# Tuning a minibinder against adenine phosphoribosyltransferase

The target is adenine phosphoribosyltransferase from unclassified Crocinitomicaceae: MEDALKTAIQDVPDFPQAGVVFKDLSPVWANPNLRAKAVSAVAEWIQSTGSTPTAIAGIESRGFLMGISLADRLNVPFVALRKAGKLPGPTVSESYELEYGTAVLECQVGAFDSSDEVLIHDDVLATGGTAAAGAALVNRSGAQLWGFSFLMSLNVLNGSERLQAKCPAARFHSLLSV

The starting minibinder has 72 residues: GESLEEKAKKLIKALAEYIDIKEVGLYREGDKVIVIVVTDDSIIFYFNIDENTNVDIDDPDFKELLEDVASQ

Modelled complex:
């Protein structure tokens, strides 16, 4: 699985200009066989834990893509975690820090109940700030965090270490670590 | 002189005017700083920052970089 993902997610050096490297995950979504194998690999990891989340929460917008496919595979609800102002009705919100300011993530009131154990999914784990905000939303909604799943983790930014420190009981999986 | 980390932060601040950043991080690699920008569209840019890197918002070459990145 990891080698197939590395092949699909190519670096483009010196694009758009010299000294910049461009990387795009869209070839994974465009390849139905690769996408299906990636979803199966996450499902196999979940099975290996001996436990099953009761809901999948996908972080906007790329976390929706594999997140809803995973929810369908497990036959569990999918819940969208979105940037502020994009969800109707009353919401729960959580801010997280960016280098230049703050951002806000939201979910709808009532999206989870107290018996839910939630897997948070996103495509890229960078510093872990967005995923940590997702975990806080799950807990503030009265549900329990089951764990995290990512397509790709950027190891040099230490997001996995930060998430595991903040959420030591949470399960963690990444299909590709670079 | 201006540190590489100060240059990196200027770059990040300028990029935030042109694109929607989902997450951003930076780390030191030898004599340079690498800025990693993850956009809302799951595009990842890696910027190499060294002593010669131009981050002057008034410089047309730097503005062109920002516009080229924004067009992706």
């Amino acid at each position: 699985m990891e080698d197939a993902l590395k092949t699909a997610i190519q670096d483009v050096p010196d694009f758009p200009q010299a000294g910049v490297v461009f990387k795009d995950l869209s070839p994974v979504w465009a390849n139905p066989n690769l996408r299906a194998k990636a979803v199966s690999a996450v499902a196999e990891w979940i099975q290996s834990t001996g436990s099953t989340p009761t809901a999948i929460a996908g972080i906007e917008s790329r976390g929706f893509l594999m997140g809803i496919s995973l929810a369908d595979r497990l036959n569990v609800p999918f819940v969208a975690l979105r940037k502020a102002g994009k969800l109707p009705g009353p919401t729960v919100s959580e801010s997280y820090e960016l280098e230049y300011g703050t951002a806000v993530l939201e979910c709808q009131v009532g999206a989870f109940d107290s018996s839910d154990e939630v897997l948070i999914h996103d495509d890229v784990l960078a510093t872990g700030g967005t995923a940590a905000a997702g975990a806080a939303l799950v807990n503030r909604s009265g549900a329990q965090l089951w764990g995290f799943s990512f397509l790709m983790s950027l190891n040099v930014l230490n997001g996995s270490e930060r998430l595991q420190a903040k959420c030591p009981a949470a399960r963690f999986h990444s299909l590709l670590s670079v | 002189g201006e540190s590489l980390e100060e240059k990196a932060k200027k770059l990040i601040k300028a990029l935030a005017e042109y694109i929607d950043i989902k997450e951003v991080g930076l780390y030191r690699e030898g004599d340079k700083v690498i800025v990693i920008v993850v956009t809302d569209d799951s595009i990842i840019f890696y910027f190499n920052i060294d002593e010669n890197t131009n981050v002057d918002i008034d410089d047309p070459d730097f503005k062109e970089l920002l516009e080229d990145v924004a067009s992706q």

The binder's third strand pairs with the target backbone along Gly19 to Lys23. Its first helix rests against target Glu99 and Tyr100, its second meets target Pro16 and Gln17, and its loops approach the charged target residues Arg62, Lys83, Asp122 and Asp123.

All structures and outcomes here are model predictions, not experimental results. Each candidate is built on, and compared with, the best design so far, called the reference. Residues are the binder's unless marked as the target's.

## V24L+Y27M+I43F+F45I

Let's talk about V24L+Y27M+I43F+F45I. It is predicted to hurt binding. In the third strand, Phe45 spans target Pro16, Val20 and Phe22, whereas Ile45 reaches only the last. Phe43 adds contact with target Asp24, but the lost aromatic coverage at position 45 probably matters more.

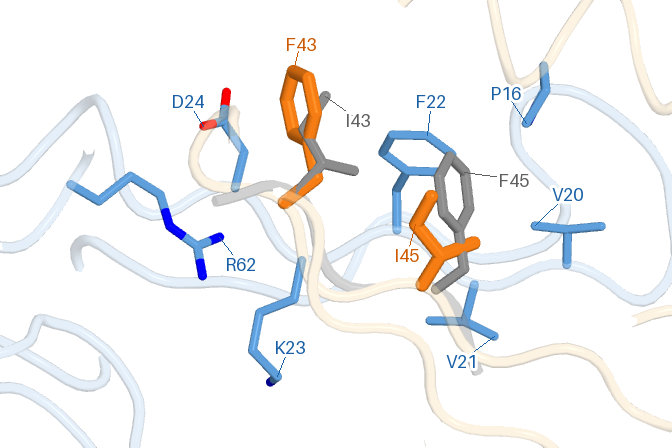
F45I and I43F near target Pro16, Val20 and Phe22, with old side chains gray, new ones orange and target residues blue. In every panel, a dashed line is a polar contact in that particular model; only those that persist from model to model count as bonds in the text.

## K22P+D41E+F47I

Next to the reference, K22P+D41E+F47I is predicted to bind better, and it is carried forward. Loop residue Lys22 gives up salt bridges to target Asp122 and Asp123, position 41 loses its backbone hydrogen bond to target Arg62, and Ile47 still meets target Val20. Elsewhere, Asp20 gains a salt bridge to target Lys83. Proline may help by stiffening the loop, though no mutation is isolated.

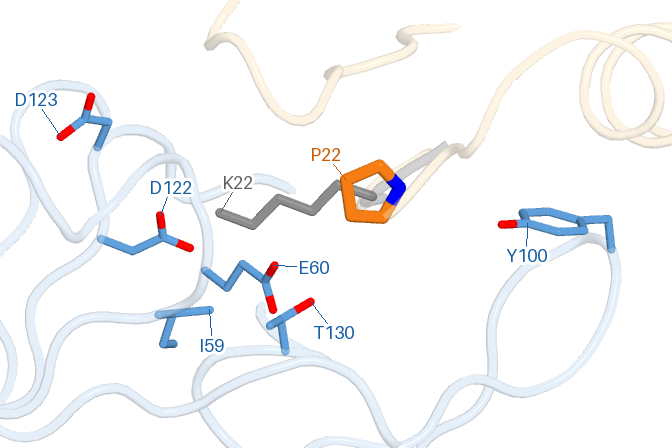
K22P near target Glu60, Asp122 and Asp123.

## A16V+I44L

The A16V+I44L variant may well bind as tightly as the reference, by prediction, so neither mutation is kept. Val16 still touches target Tyr100. Leu44 preserves the strand pairing while exchanging target Lys23 and Leu25 for Met152 and Leu154 as packing partners, apparently an even trade.

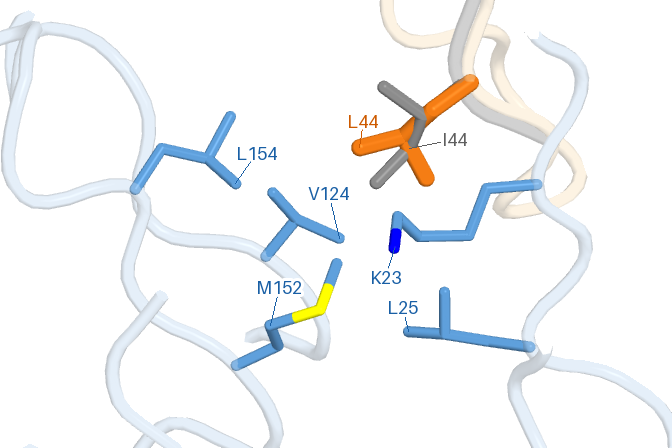
I44L among target Leu25, Val124, Met152 and Leu154.

## D40E+I43K

With D40E+I43K, the binder is predicted to grip better, and this becomes the reference. The longer Glu40 keeps the loop's salt bridge to target Lys83 and adds hydrogen bonds to target Ser61. Lys43 still lies against target Phe22 and also reaches target Asp24, whose charge should suit it. Either mutation could be responsible.

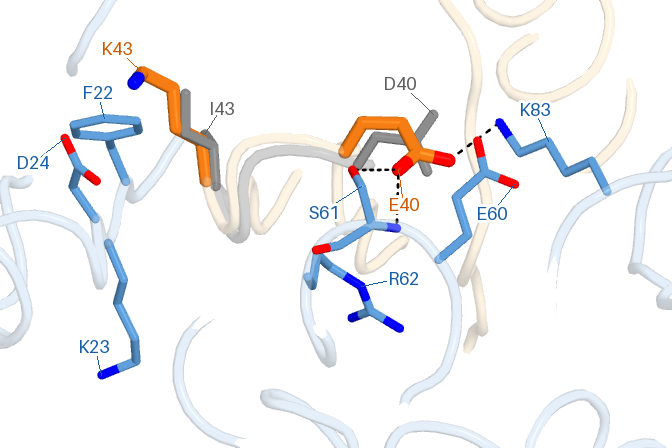
D40E and I43K with target Phe22, Asp24, Ser61 and Lys83.

## E23D+Y27E+N48S

It seems from the model that E23D+Y27E+N48S binds about as strongly as the reference, which stays. In the first strand, the shorter Asp23 loses a salt bridge to target Arg62 but escapes the like charge of target Asp122, effects that may cancel. Glu27 and Ser48 retain their predecessors' contacts.

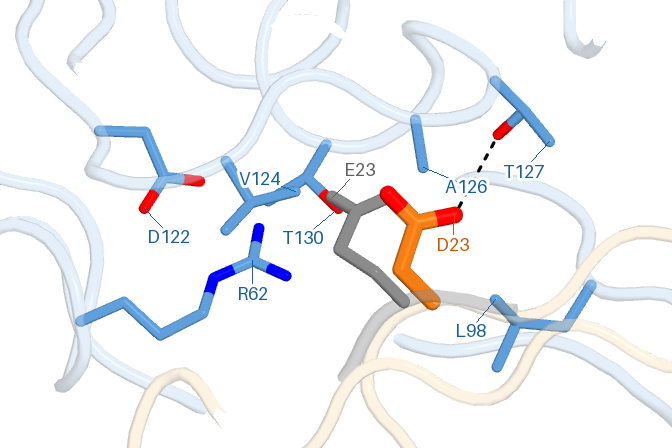
E23D near target Arg62, Asp122 and Thr127.

## G25H+E40A+K43F

Consider G25H+E40A+K43F. It hurts predicted binding badly. Alanine has no carboxylate to engage target Ser61 and Lys83 as Glu40 does. His25 adds bulk against target Ala126 and Thr127, and Ile21 loses its hold on target Tyr100. Both lost polar contacts and crowding are plausible causes.

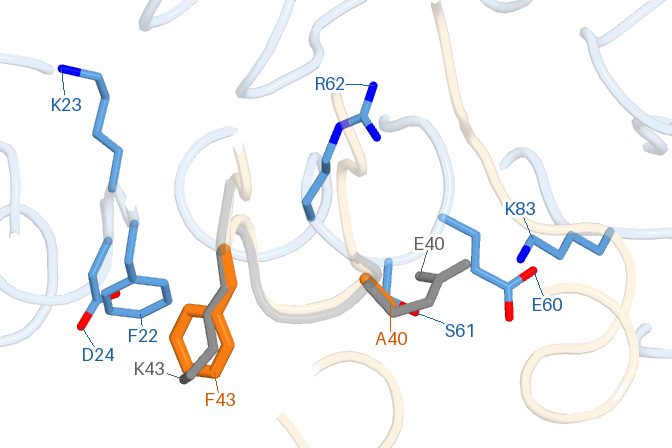
E40A and K43F with target Phe22, Ser61 and Lys83.

## L26P+Y27Q+I47L

Beside the reference, L26P+Y27Q+I47L is expected to bind worse. All three positions keep their partners, so their contacts explain little. Proline lacks a backbone NH and may distort the first strand. Elsewhere, Phe45 loses contact with target Val20.

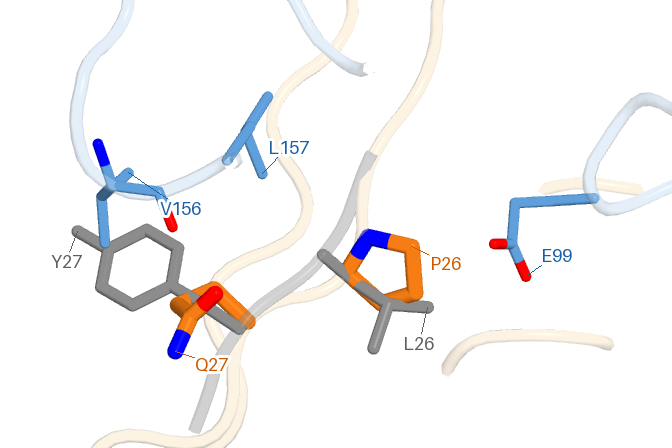
Y27Q and L26P near target Glu99, Val156 and Leu157.

## I12L+E40K+S42Q+L65F

As modelled, I12L+E40K+S42Q+L65F binds less tightly than the reference. Reversing the charge at position 40 swaps the salt bridge with target Lys83 for one with target Glu60, but puts lysine close to target Lys86, where repulsion is likely. Gln42 loses serine's hydrogen bonds to target Leu25 and Asp123, and Leu12 no longer reaches target Glu99.

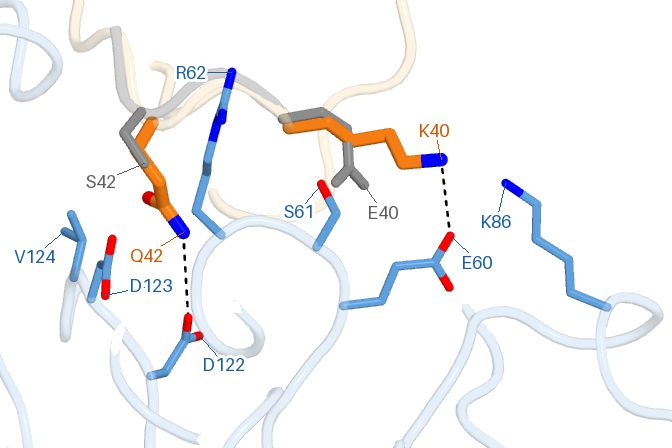
S42Q and E40K near target Glu60, Lys86 and Asp123.

## I12N+S42W+E64T

With I12N+S42W+E64T, the computed grip is worse. Trp42 keeps serine's hydrogen bonding partners and adds packing, including against target Trp29. In the first helix, however, polar Asn12 loses target Glu99, and Ile21 separates from target Tyr100. Extra contact in one place seemingly cannot offset loosening in another.

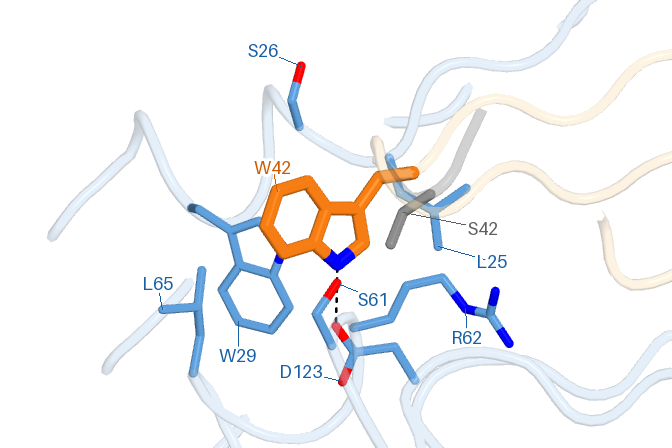
S42W among target Leu25, Trp29, Arg62 and Asp123.

## P22V+G25A+I44P

P22V+G25A+I44P appears in the prediction to bind far less strongly than the reference. Pro44 retains isoleucine's partners, so the contacts there do not explain the drop. Proline cannot donate a backbone hydrogen bond and may strain the paired strand. Glu23 also loses its salt bridge to target Arg62.

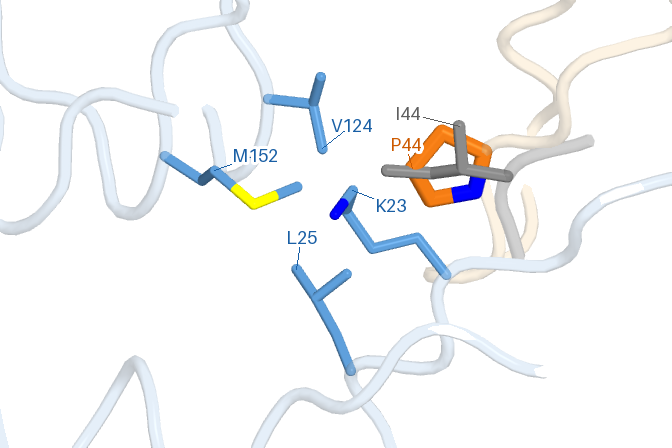
I44P beside target Lys23, Leu25 and Val124.

## E40S+K43I+Y46M+E64K

Let's turn to E40S+K43I+Y46M+E64K. It weakens predicted binding. Ser40 cannot form the salt bridge to target Lys83, and Ile43 falls short of target Asp24. Met46 stays paired with target Val21 but loses the ring's contact with target Lys23. These losses probably add up.

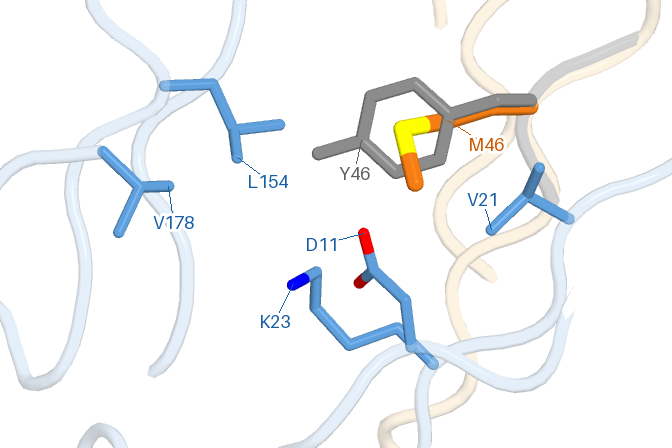
Y46M beside target Val21 and Lys23.

## Y46F+D68N

Next to the reference, Y46F+D68N is predicted to bind about equally well, and it is not kept. Phe46 covers target Val21 and Lys23 as tyrosine does, suggesting that the hydroxyl is dispensable. In the second helix, Asn68 preserves the hydrogen bond to target Gln17.

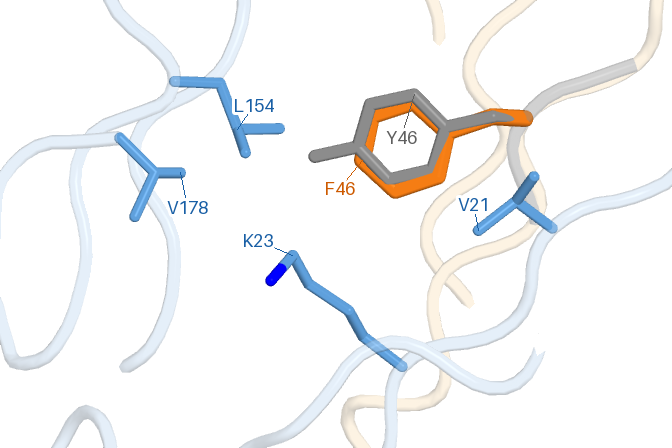
Y46F beside target Val21 and Lys23.

## I12K+I47R

The I12K+I47R variant is computed to bind far less tightly than the reference. Lys12 only grazes target Tyr100, and both Ala16 and Ile21 lose that ring. Arg47 still meets target Val20, so a charge disrupting the hydrophobic cluster at position 12 is the likelier, though unproven, cause.

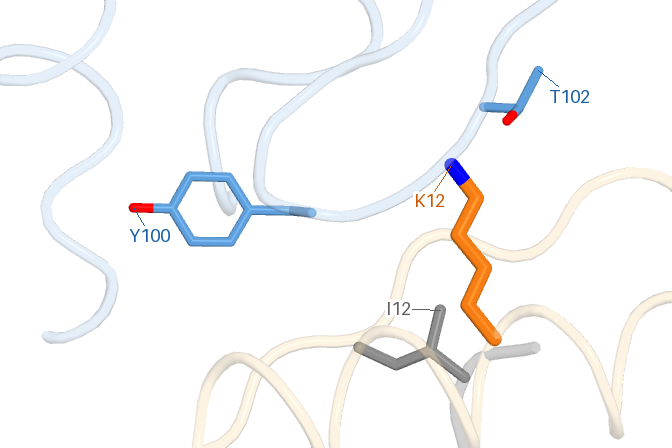
I12K near target Tyr100 and Thr102, with the old binder laid onto the new pose.

## I36L+E40Y+S42Y+K43I

With I36L+E40Y+S42Y+K43I, the binder is expected to grip worse. Leu36 and both tyrosines add packing, but Tyr40 forfeits the salt bridge to target Lys83, and Tyr42 the hydrogen bond to target Asp123. Ile43 again misses target Asp24. This charged region seems to prefer polar partners to bulk.

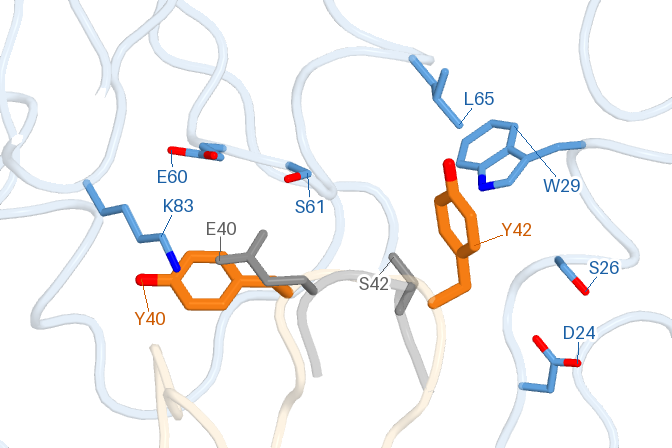
S42Y and E40Y with target Trp29, Glu60 and Lys83.

## V24A+L26Q+Y46F+N48K

The model indicates that V24A+L26Q+Y46F+N48K binds more strongly, making it the new reference. In the first strand, Gln26 adds a hydrogen bond to target Glu99 that leucine cannot make, while the smaller Ala24 gives up packing against target Glu99 and Tyr100. Phe46 and Lys48 maintain the strand pairing. The new bond is a plausible contributor, but is not tested separately.

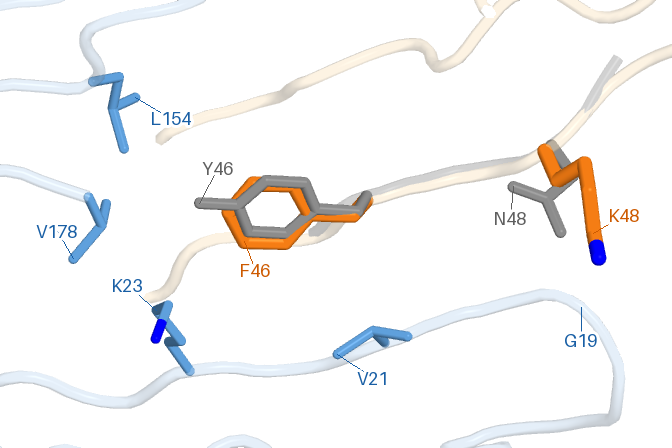
Y46F and N48K along target Gly19, Val21 and Lys23.

## D20R+E41Y+K48H+L65T

Let's talk about D20R+E41Y+K48H+L65T. It sharply reduces predicted binding. Loop residue Arg20 brings positive charge close to target Lys83 and Lys86, and Glu40 loses a hydrogen bond to target Ser61. Repulsion is a reasonable inference, as with E40K. Thr65 also trades packing for a hydrogen bond at target Gln17.

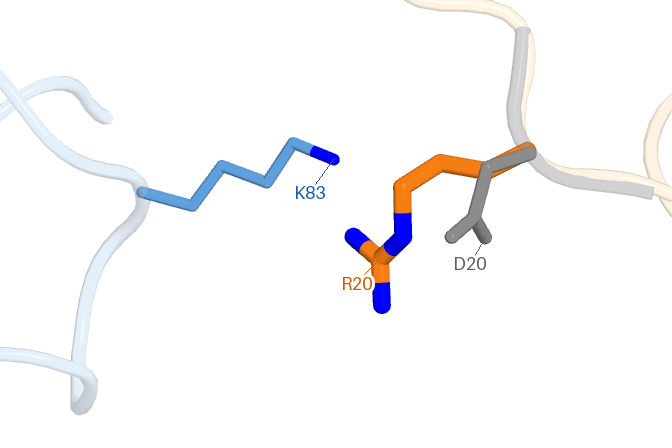
D20R beside target Lys83.

## The resulting design

The best design carries K22P+D41E+F47I, D40E+I43K and V24A+L26Q+Y46F+N48K. It is predicted to bind far better than the start, with a confidently modelled interface.

Its sequence is: GESLEEKAKKLIKALAEYIDIPEAGQYREGDKVIVIVVTEESKIFFIKIDENTNVDIDDPDFKELLEDVASQ

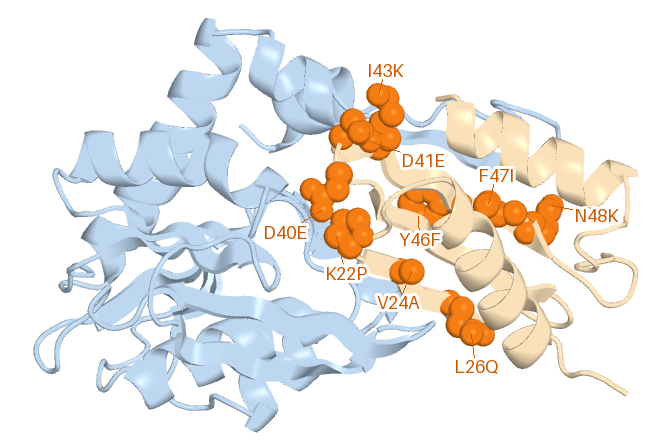
The final complex, with the target pale blue, the binder pale orange and side chains that differ from the start as orange spheres.

## What this target wants

The predictions favor a third strand paired with the target backbone, carrying an aliphatic residue at position 44 and aromatic rings at 45 and 46. They also favor nonpolar side chains at 12, 16 and 21 around target Tyr100.

On the polar surfaces, the preferred designs have glutamate at 40 for target Ser61 and Lys83, serine at 42 for target Asp123, lysine at 43 beside target Asp24, and glutamine at 26 for target Glu99.

Predicted binding falls in candidates with positive charge at 20 or 40, a polar residue at 12, or proline in a strand, although proline is accommodated in the loop at 22. Because the mutations come in groups, each of these preferences remains an inference.